Our starting design is a minibinder of 63 residues, folded into two helices, and its target is a sirohydrochlorin cobaltochelatase from a hydrothermal vent metagenome.

Here is the binder: SEQRRDIIEILMELVQLMAESDLQFVEELYENGEISEEEAEELREATYEEADELQSALEEMLQ

And here is the target: MRGEKSGVVLFAHGSDDPGWKIPFINIERRLAEKLGDNTLVRTAFLRQCEPDIFTVADEMNSGHCQNITIAPVFLAAGNHVMKDFPAIAKSLEEKYPNINFEWTDAIGQWPEAQEALAMALMEKVTGQT

In silico complex, binder last:
Amino acid sequence: MRGEKSGVVLFAHGSDDPGWKIPFINIERRLAEKLGDNTLVRTAFLRQCEPDIFTVADEMNSGHCQNITIAPVFLAAGNHVMKDFPAIAKSLEEKYPNINFEWTDAIGQWPEAQEALAMALMEKVTGQT
Amino acid sequence: SEQRRDIIEILMELVQLMAESDLQFVEELYENGEISEEEAEELREATYEEADELQSALEEMLQ
Repeated sequence: MRGEKSGVVLFAHGSDDPGWKIPFINIERRLAEKLGDNTLVRTAFLRQCEPDIFTVADEMNSGHCQNITIAPVFLAAGNHVMKDFPAIAKSLEEKYPNINFEWTDAIGQWPEAQEALAMALMEKVTGQT
Repeated sequence: SEQRRDIIEILMELVQLMAESDLQFVEELYENGEISEEEAEELREATYEEADELQSALEEMLQ
């Protein structure tokens, strides 16, 4: 065991489509391979399918994660969905007081995502790679 | 590098999942009366535009 374990939660809306979860399982595996054995990667759903974020947090608590980063899987709707998160965050903190939960902005709003768009535009304008 | 390419490919798949997640949430907001039909349409259009832009940007990074 190497020091403190971390968790990453991909937090998506969910769907009643039977195949909805399959791409997330593949992404979890690929990210876990890159992040190493000191980080657990899981997906939680806000609505319509399992697991919810409390189920995932419980699994990570049992796996001794002391830091959990929650990354919402949204684009334009991110500002609206962020309104639901404070109540969820409070409930998670009350249930797992020894875990540090860090909520990022929705993935589509990360500066890194916006930078990728800017780099592509610059390449089209200047012809650079 | 191969690792950079793998990360970019993961992000491209994630963009599609983000768009689908957006659309499900927009329908929920509309059905619950939290947004108007006009707001829902604006969010759907924004979702498609942002997904296309990010996808194109990521494809450029693969060259």

The binder's first helix makes most of the contacts. Its early turns form salt bridges with target R30 and K34, and its middle lays hydrophobic side chains against target P23, F24 and I27. Further along, it meets the target loops carrying H13 and V73 to A77. The second helix adds scattered contacts, including target A76, H80 and A113.

All the structures and outcomes we will discuss are computed predictions, untested by experiment. Each candidate edits the best design so far and is compared with it.

We begin with L11→M + Q24→N, which gives a better predicted binder. In the first helix, L11 has no lasting partner, whereas methionine reaches target L117. The shorter amide at position 24 still rests on target H13 and adds a hydrogen bond to the backbone of target G14. Binder I10 loses touch with target L31. Either new contact could explain the gain, and both edits go forward.

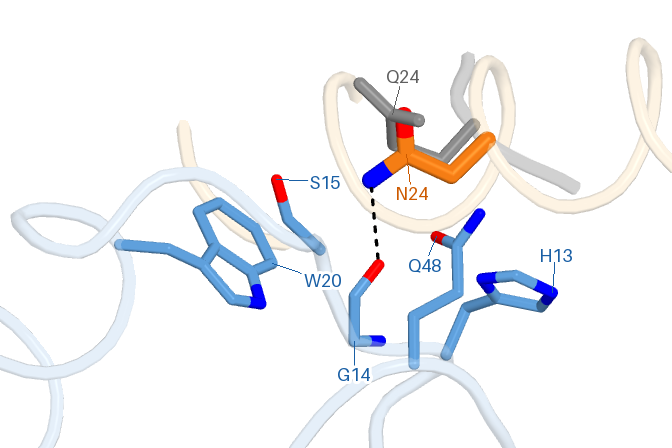
Q24→N beside target H13 and G14, with the old side chain in gray, the new one in orange and target residues in blue. Only one of the repeated predictions is pictured each time, with dashes for its possible hydrogen bonds; the discussion ignores those that don't recur across predictions.

With M11→L + S21→P, predicted affinity is far lower. Binder S21 had hydrogen-bonded to the backbone of target H13 and V73 and leaned on F74; now the binder cannot be placed reliably. Leucine at position 11 merely restores the starting residue, so suspicion falls on proline, which lacks the hydroxyl and tends to break helices. We keep neither edit.

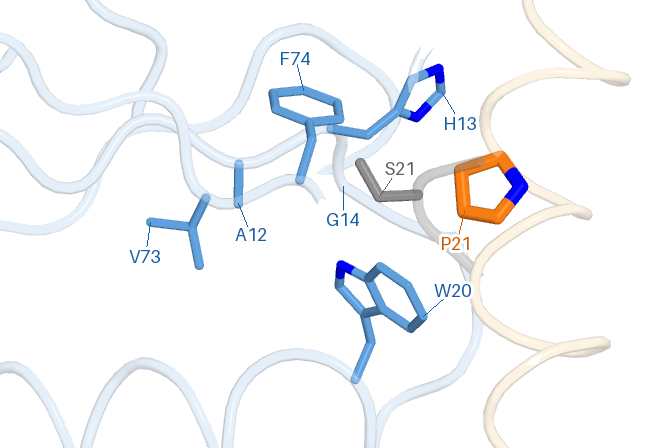
S21→P among target H13, G14, V73 and F74.

E28→D is predicted to be tolerated, with no clear gain. Glutamate in this first-helix position hydrogen-bonds to target H13 and forms a salt bridge with target R47. Aspartate does both and also lies against H13, so apparently either acid has enough reach. E28 stays.

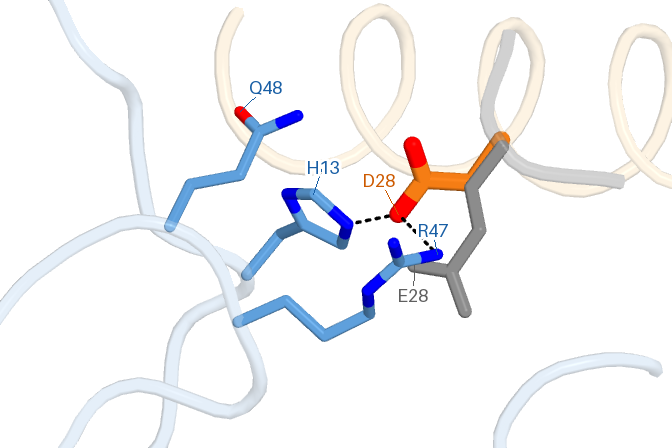
E28→D near target H13, R47 and Q48.

The candidate E13→W + E50→W is expected to be a much weaker binder. E13 had touched target I27 and paired with R30, while E50, on the second helix, had hydrogen-bonded to the backbone of target A76. No dependable pose emerges with the tryptophans. Their bulk or the lost polar contacts could be responsible, at either site, and both edits are dropped.

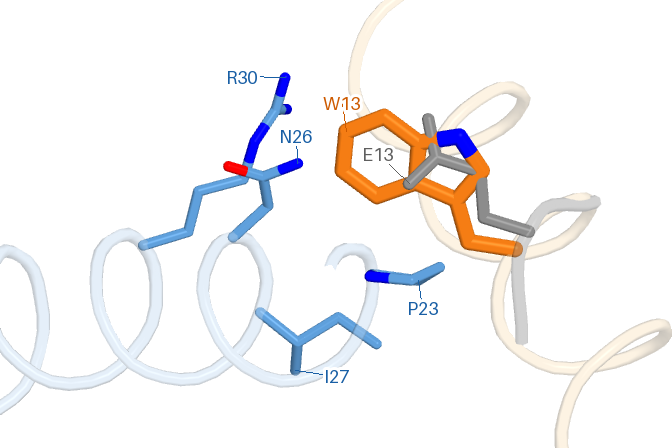
E13→W facing target P23, N26, I27 and R30.

Next, L17→N + F25→L makes a far poorer predicted binder. Binder L17 had nestled against target W20, P23 and F24, and binder F25 against target H13, F74, H80 and V81. The new complex is too uncertain to read. Putting an amide on one hydrophobic patch and removing a ring from another plausibly undermines the first helix's packing, though we cannot separate the effects. L17 and F25 remain.

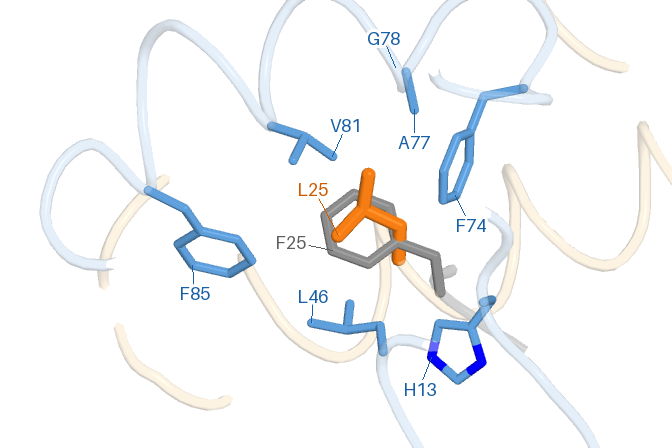
F25→L amid target H13, L46, F74 and V81.

A46→I leaves predicted affinity about where it was. On the second helix, alanine only grazes target A76, and the larger isoleucine sits firmly against it. Elsewhere, binder I10 gains target L31 and binder M61 gains target A116, while binder L14 loses target I107. The extra packing brings no evident benefit, so we keep alanine.

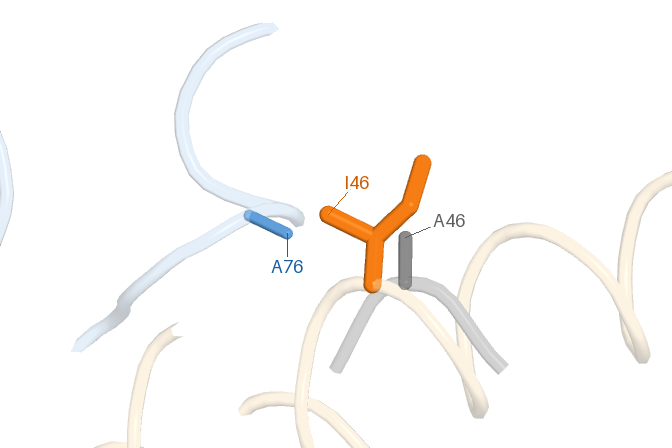
A46→I next to target A76.

After N24→F, we have a comparable predicted binder. The ring keeps the contact with target H13 and spreads onto S15 and W20, but it cannot make asparagine's hydrogen bond to the target G14 backbone. Broader packing may roughly repay the lost bond. N24 is retained.

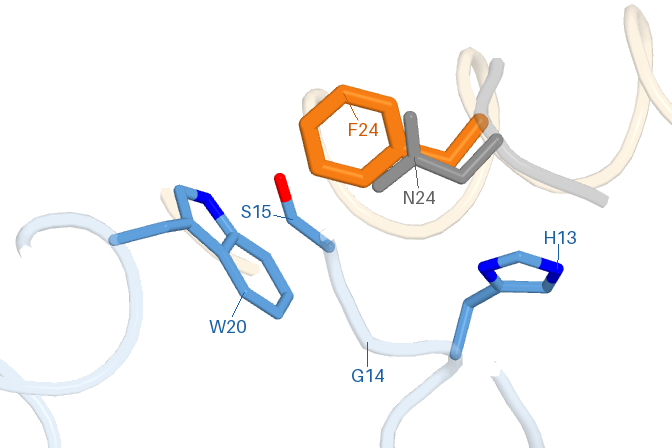
N24→F with target H13, G14, S15 and W20.

The pair A19→K + N32→R is predicted to be advantageous. Both sit in the first helix. Position 19 only brushes target L75 before and after, and position 32 goes from having no regular partner to placing a positive charge near target R47, which should be repulsive. Binder L54 does gain contact with target A113, but the contacts at the edited sites do not explain the result. Both edits are carried forward.

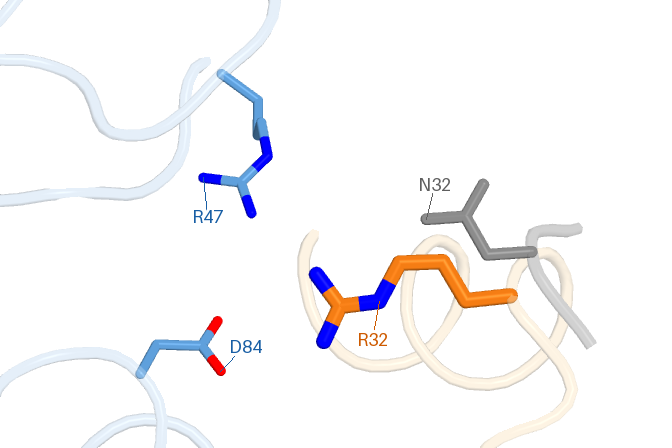
N32→R in relation to target R47 and D84.

For L17→I + L29→N, predicted affinity is much lower. Isoleucine holds on to target P23, F24 and I27 but exchanges W20 for V73. At position 29, leucine's packing against target H80 gives way to a glancing contact with R47. Binder I7 and L14 also lose target K34 and I107, respectively. Altered branching at one site or lost hydrophobic surface at the other may unsettle the helix. We discard the pair.

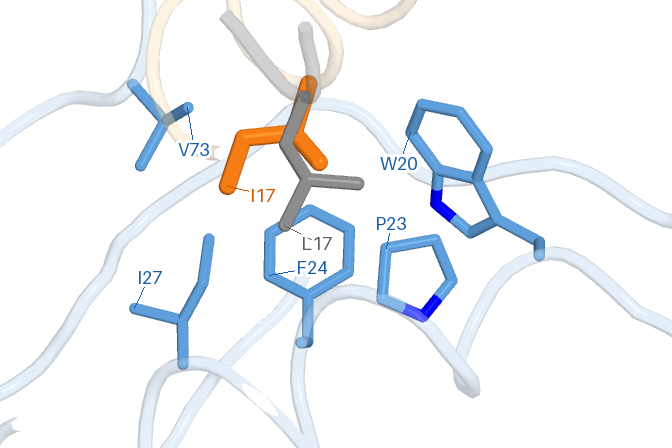
L17→I among target W20, P23, F24, I27 and V73.

Now take E28→D + E50→L, which is expected to be a stronger binder. Aspartate again preserves the bonds to target H13 and R47. Leucine gives up the hydrogen bond to target A76 and settles on the hydrophobic L75. Binder F25 and R32 add packing on target A77 and R47, while binder L14 and L54 lose target I107 and A113. Since E28→D alone made little difference earlier, leucine is the likelier contributor, although R32 has arrived nearby since then. Both edits join the best design so far.

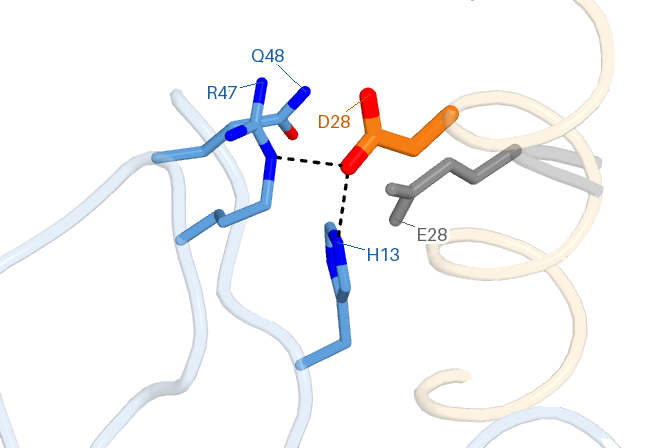
E28→D alongside target H13, R47 and Q48.

With M18→A, predicted affinity is higher. Methionine, midway along the first helix, had contacted target V73, F74, L75 and I107, and alanine keeps all but I107. Binder I10 now reaches target L31, and binder L50 reaches target G108. A small side chain may let the helix settle more comfortably against this loop. We adopt A18.

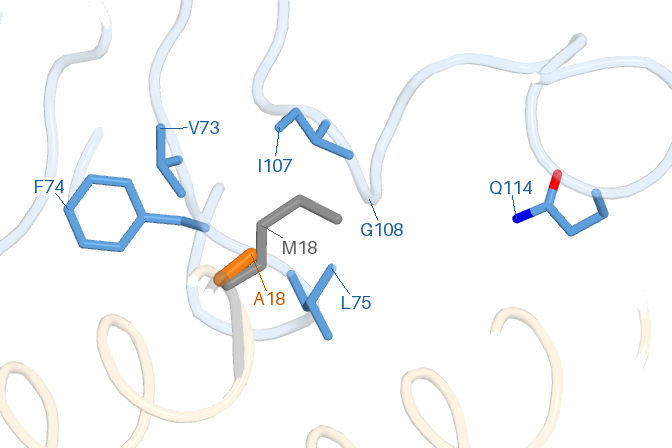
M18→A opposite target V73, F74, L75 and I107.

L54→M is expected to bind about equally well. This second-helix leucine skims target L75, A113 and Q114, whereas the flexible methionine extends to target I107 and G108. Meanwhile, binder S21 stops packing against target F74, so gain and loss may cancel. Leucine stays.

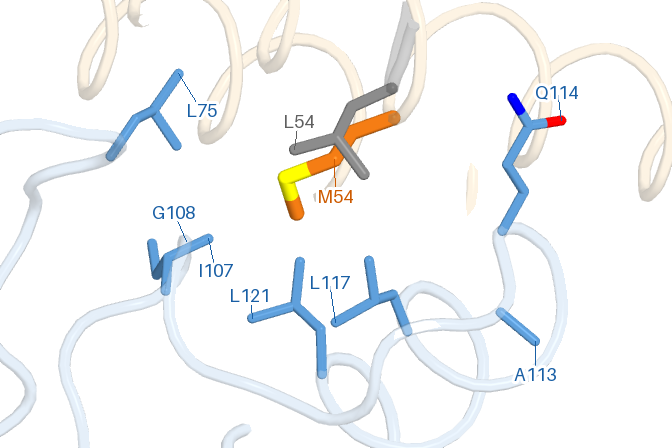
L54→M near target L75, I107, G108 and A113.

The edits I7→Y + L50→S are predicted to be tolerated, without improving anything. Tyrosine lies against target K34 as isoleucine did, and serine keeps target L75 while losing G108. Binder M11 picks up target W110 and binder E60 forms a salt bridge with target K124, but binder L17 leaves target W20. In this combination, at least, position 50 need not be hydrophobic. Neither edit is taken up.

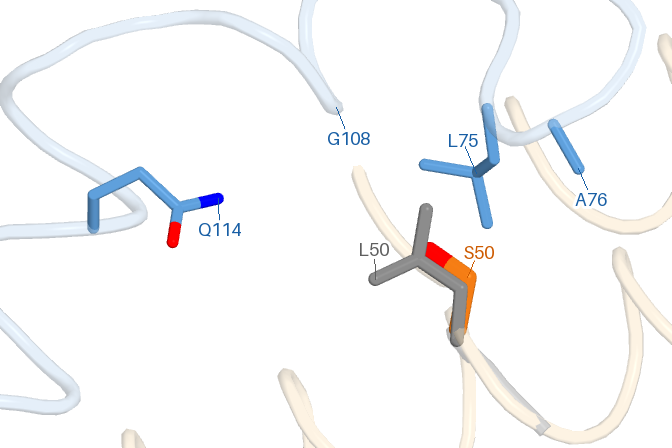
L50→S beside target L75, A76 and G108.

Under A18→G, predicted affinity hardly moves. Without the methyl group, the packing against target V73, F74 and L75 fades to a light touch. This suggests that the earlier gain here came from removing methionine's bulk more than from alanine's own contacts. We continue with alanine.

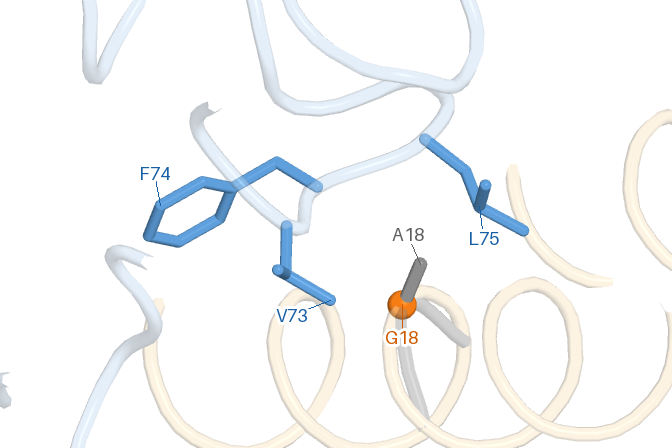
A18→G facing target V73, F74 and L75.

A18→V + D22→R is predicted to be severely damaging. Binder D22 had hydrogen-bonded to the backbone of target L75, A76 and A77, and the edited binder finds no convincing placement. A short carboxylate suits a loop's backbone NH groups, and the long, positive arginine cannot accept those bonds. Valine may also crowd the spot where alanine met target V73 to L75, so either edit could contribute. Both are left behind.

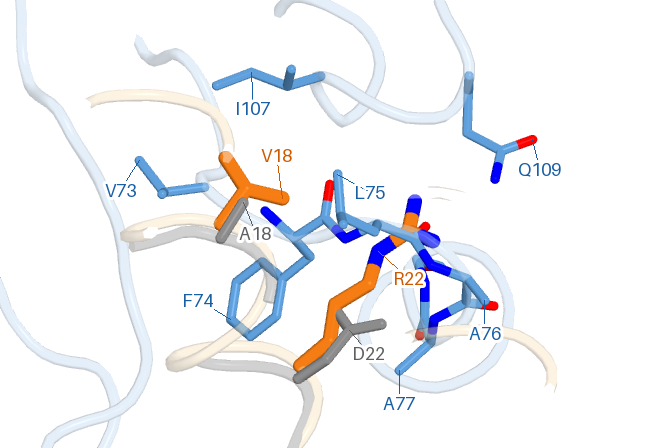
A18→V + D22→R laid onto the earlier design's pose, beside target V73 to G78.

From A57→G + L58→Y, we get a better predicted binder. Late in the second helix, leucine had rested on target L117. Tyrosine instead lies on target A116 and hydrogen-bonds to the backbone of E112 and A113, something a leucine side chain cannot do. Glycine brushes target A116, M119 and A120, where alanine had no consistent contact. Binder M11, A18 and L50 gain target W110, I107 and L117, respectively, though L50 loses G108. Glycine may allow a closer approach while tyrosine anchors it, but neither is tested alone. We keep both.

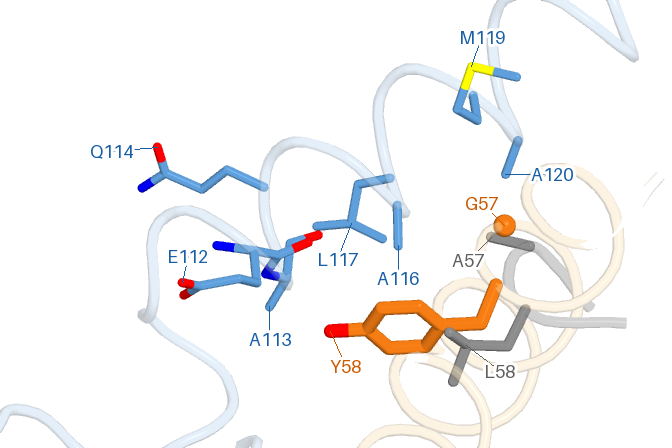
A57→G + L58→Y along target E112, A113, A116, L117, M119 and A120.

K19→F yields neither a better nor a poorer predicted binder. Like lysine, the ring makes only marginal contact with target L75, so its hydrophobic surface seems to go unused. Binder M11 and L14 gain target E112 and I107, while binder A18 and E60 lose target I107 and M119. K19 remains.

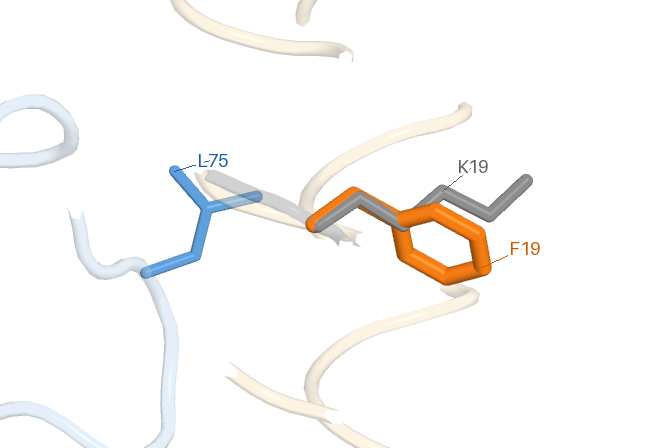
K19→F next to target L75.

With E9→Y + E13→D, predicted affinity is essentially unchanged. Position 9 scarcely meets target R30 with either side chain. Aspartate at position 13 no longer reaches target I27 but preserves the salt bridge to R30, which may be the more useful interaction. Binder I7 and I10 slip off target K34, and binder S21 off target F74, at no evident cost. These edits are set aside.

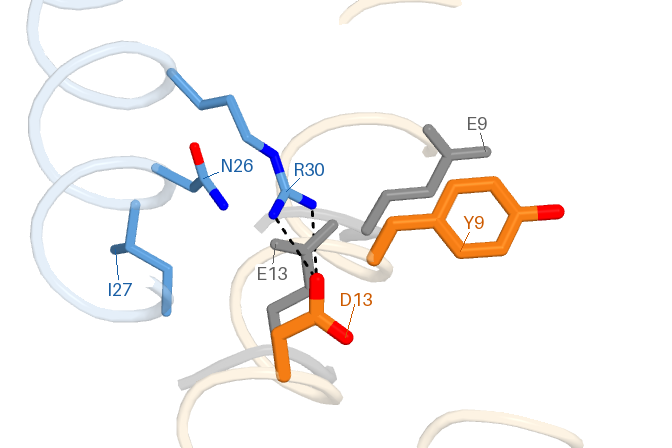
E9→Y + E13→D near target N26, I27 and R30.

The best design overall therefore carries L11→M + M18→A + A19→K + Q24→N + E28→D + N32→R + E50→L + A57→G + L58→Y. It is expected to be a far stronger binder than the starting design, and its interface is modelled with confidence.

Its sequence is: SEQRRDIIEIMMELVQLAKESDLNFVEDLYERGEISEEEAEELREATYELADELQSGYEEMLQ

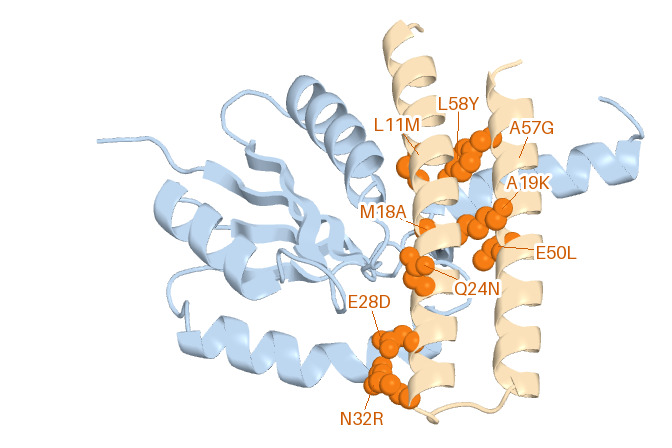
The whole final complex, with the target in pale blue, the binder in pale orange and side chains that differ from the start as orange spheres.

So what does this target want from a binder? The predictions favor an unbroken first helix that offers short polar side chains to the backbone of the target's loops: S21 to target H13 and V73, and D22 to target L75 through A77. Around these they favor hydrophobic packing, with L17 on target W20, P23 and F24, an aromatic F25 among target H13, F74 and H80, and L29 on target H80. These binder positions were only edited in pairs, so their individual importance is inferred. Position 18 has direct evidence, and there a small residue, alanine or glycine, is preferred.

Either acid serves at binder positions 13 and 28, opposite target R30 and R47, and position 24 accepts an amide or a ring. On the second helix, the predictions favor G57 together with Y58 against the target helix around A116, with leucine a suitable, though replaceable, choice at position 50.

Larger or more hydrophobic side chains at binder positions 7, 9, 19 and 46 bring no predicted benefit. The changes to avoid, judging from the pairs that fared worst, are proline at 21, arginine at 22 with valine at 18, tryptophans at 13 and 50 together, and edits that reshape, shrink or add polarity to the hydrophobic side chains at 17, 25 and 29.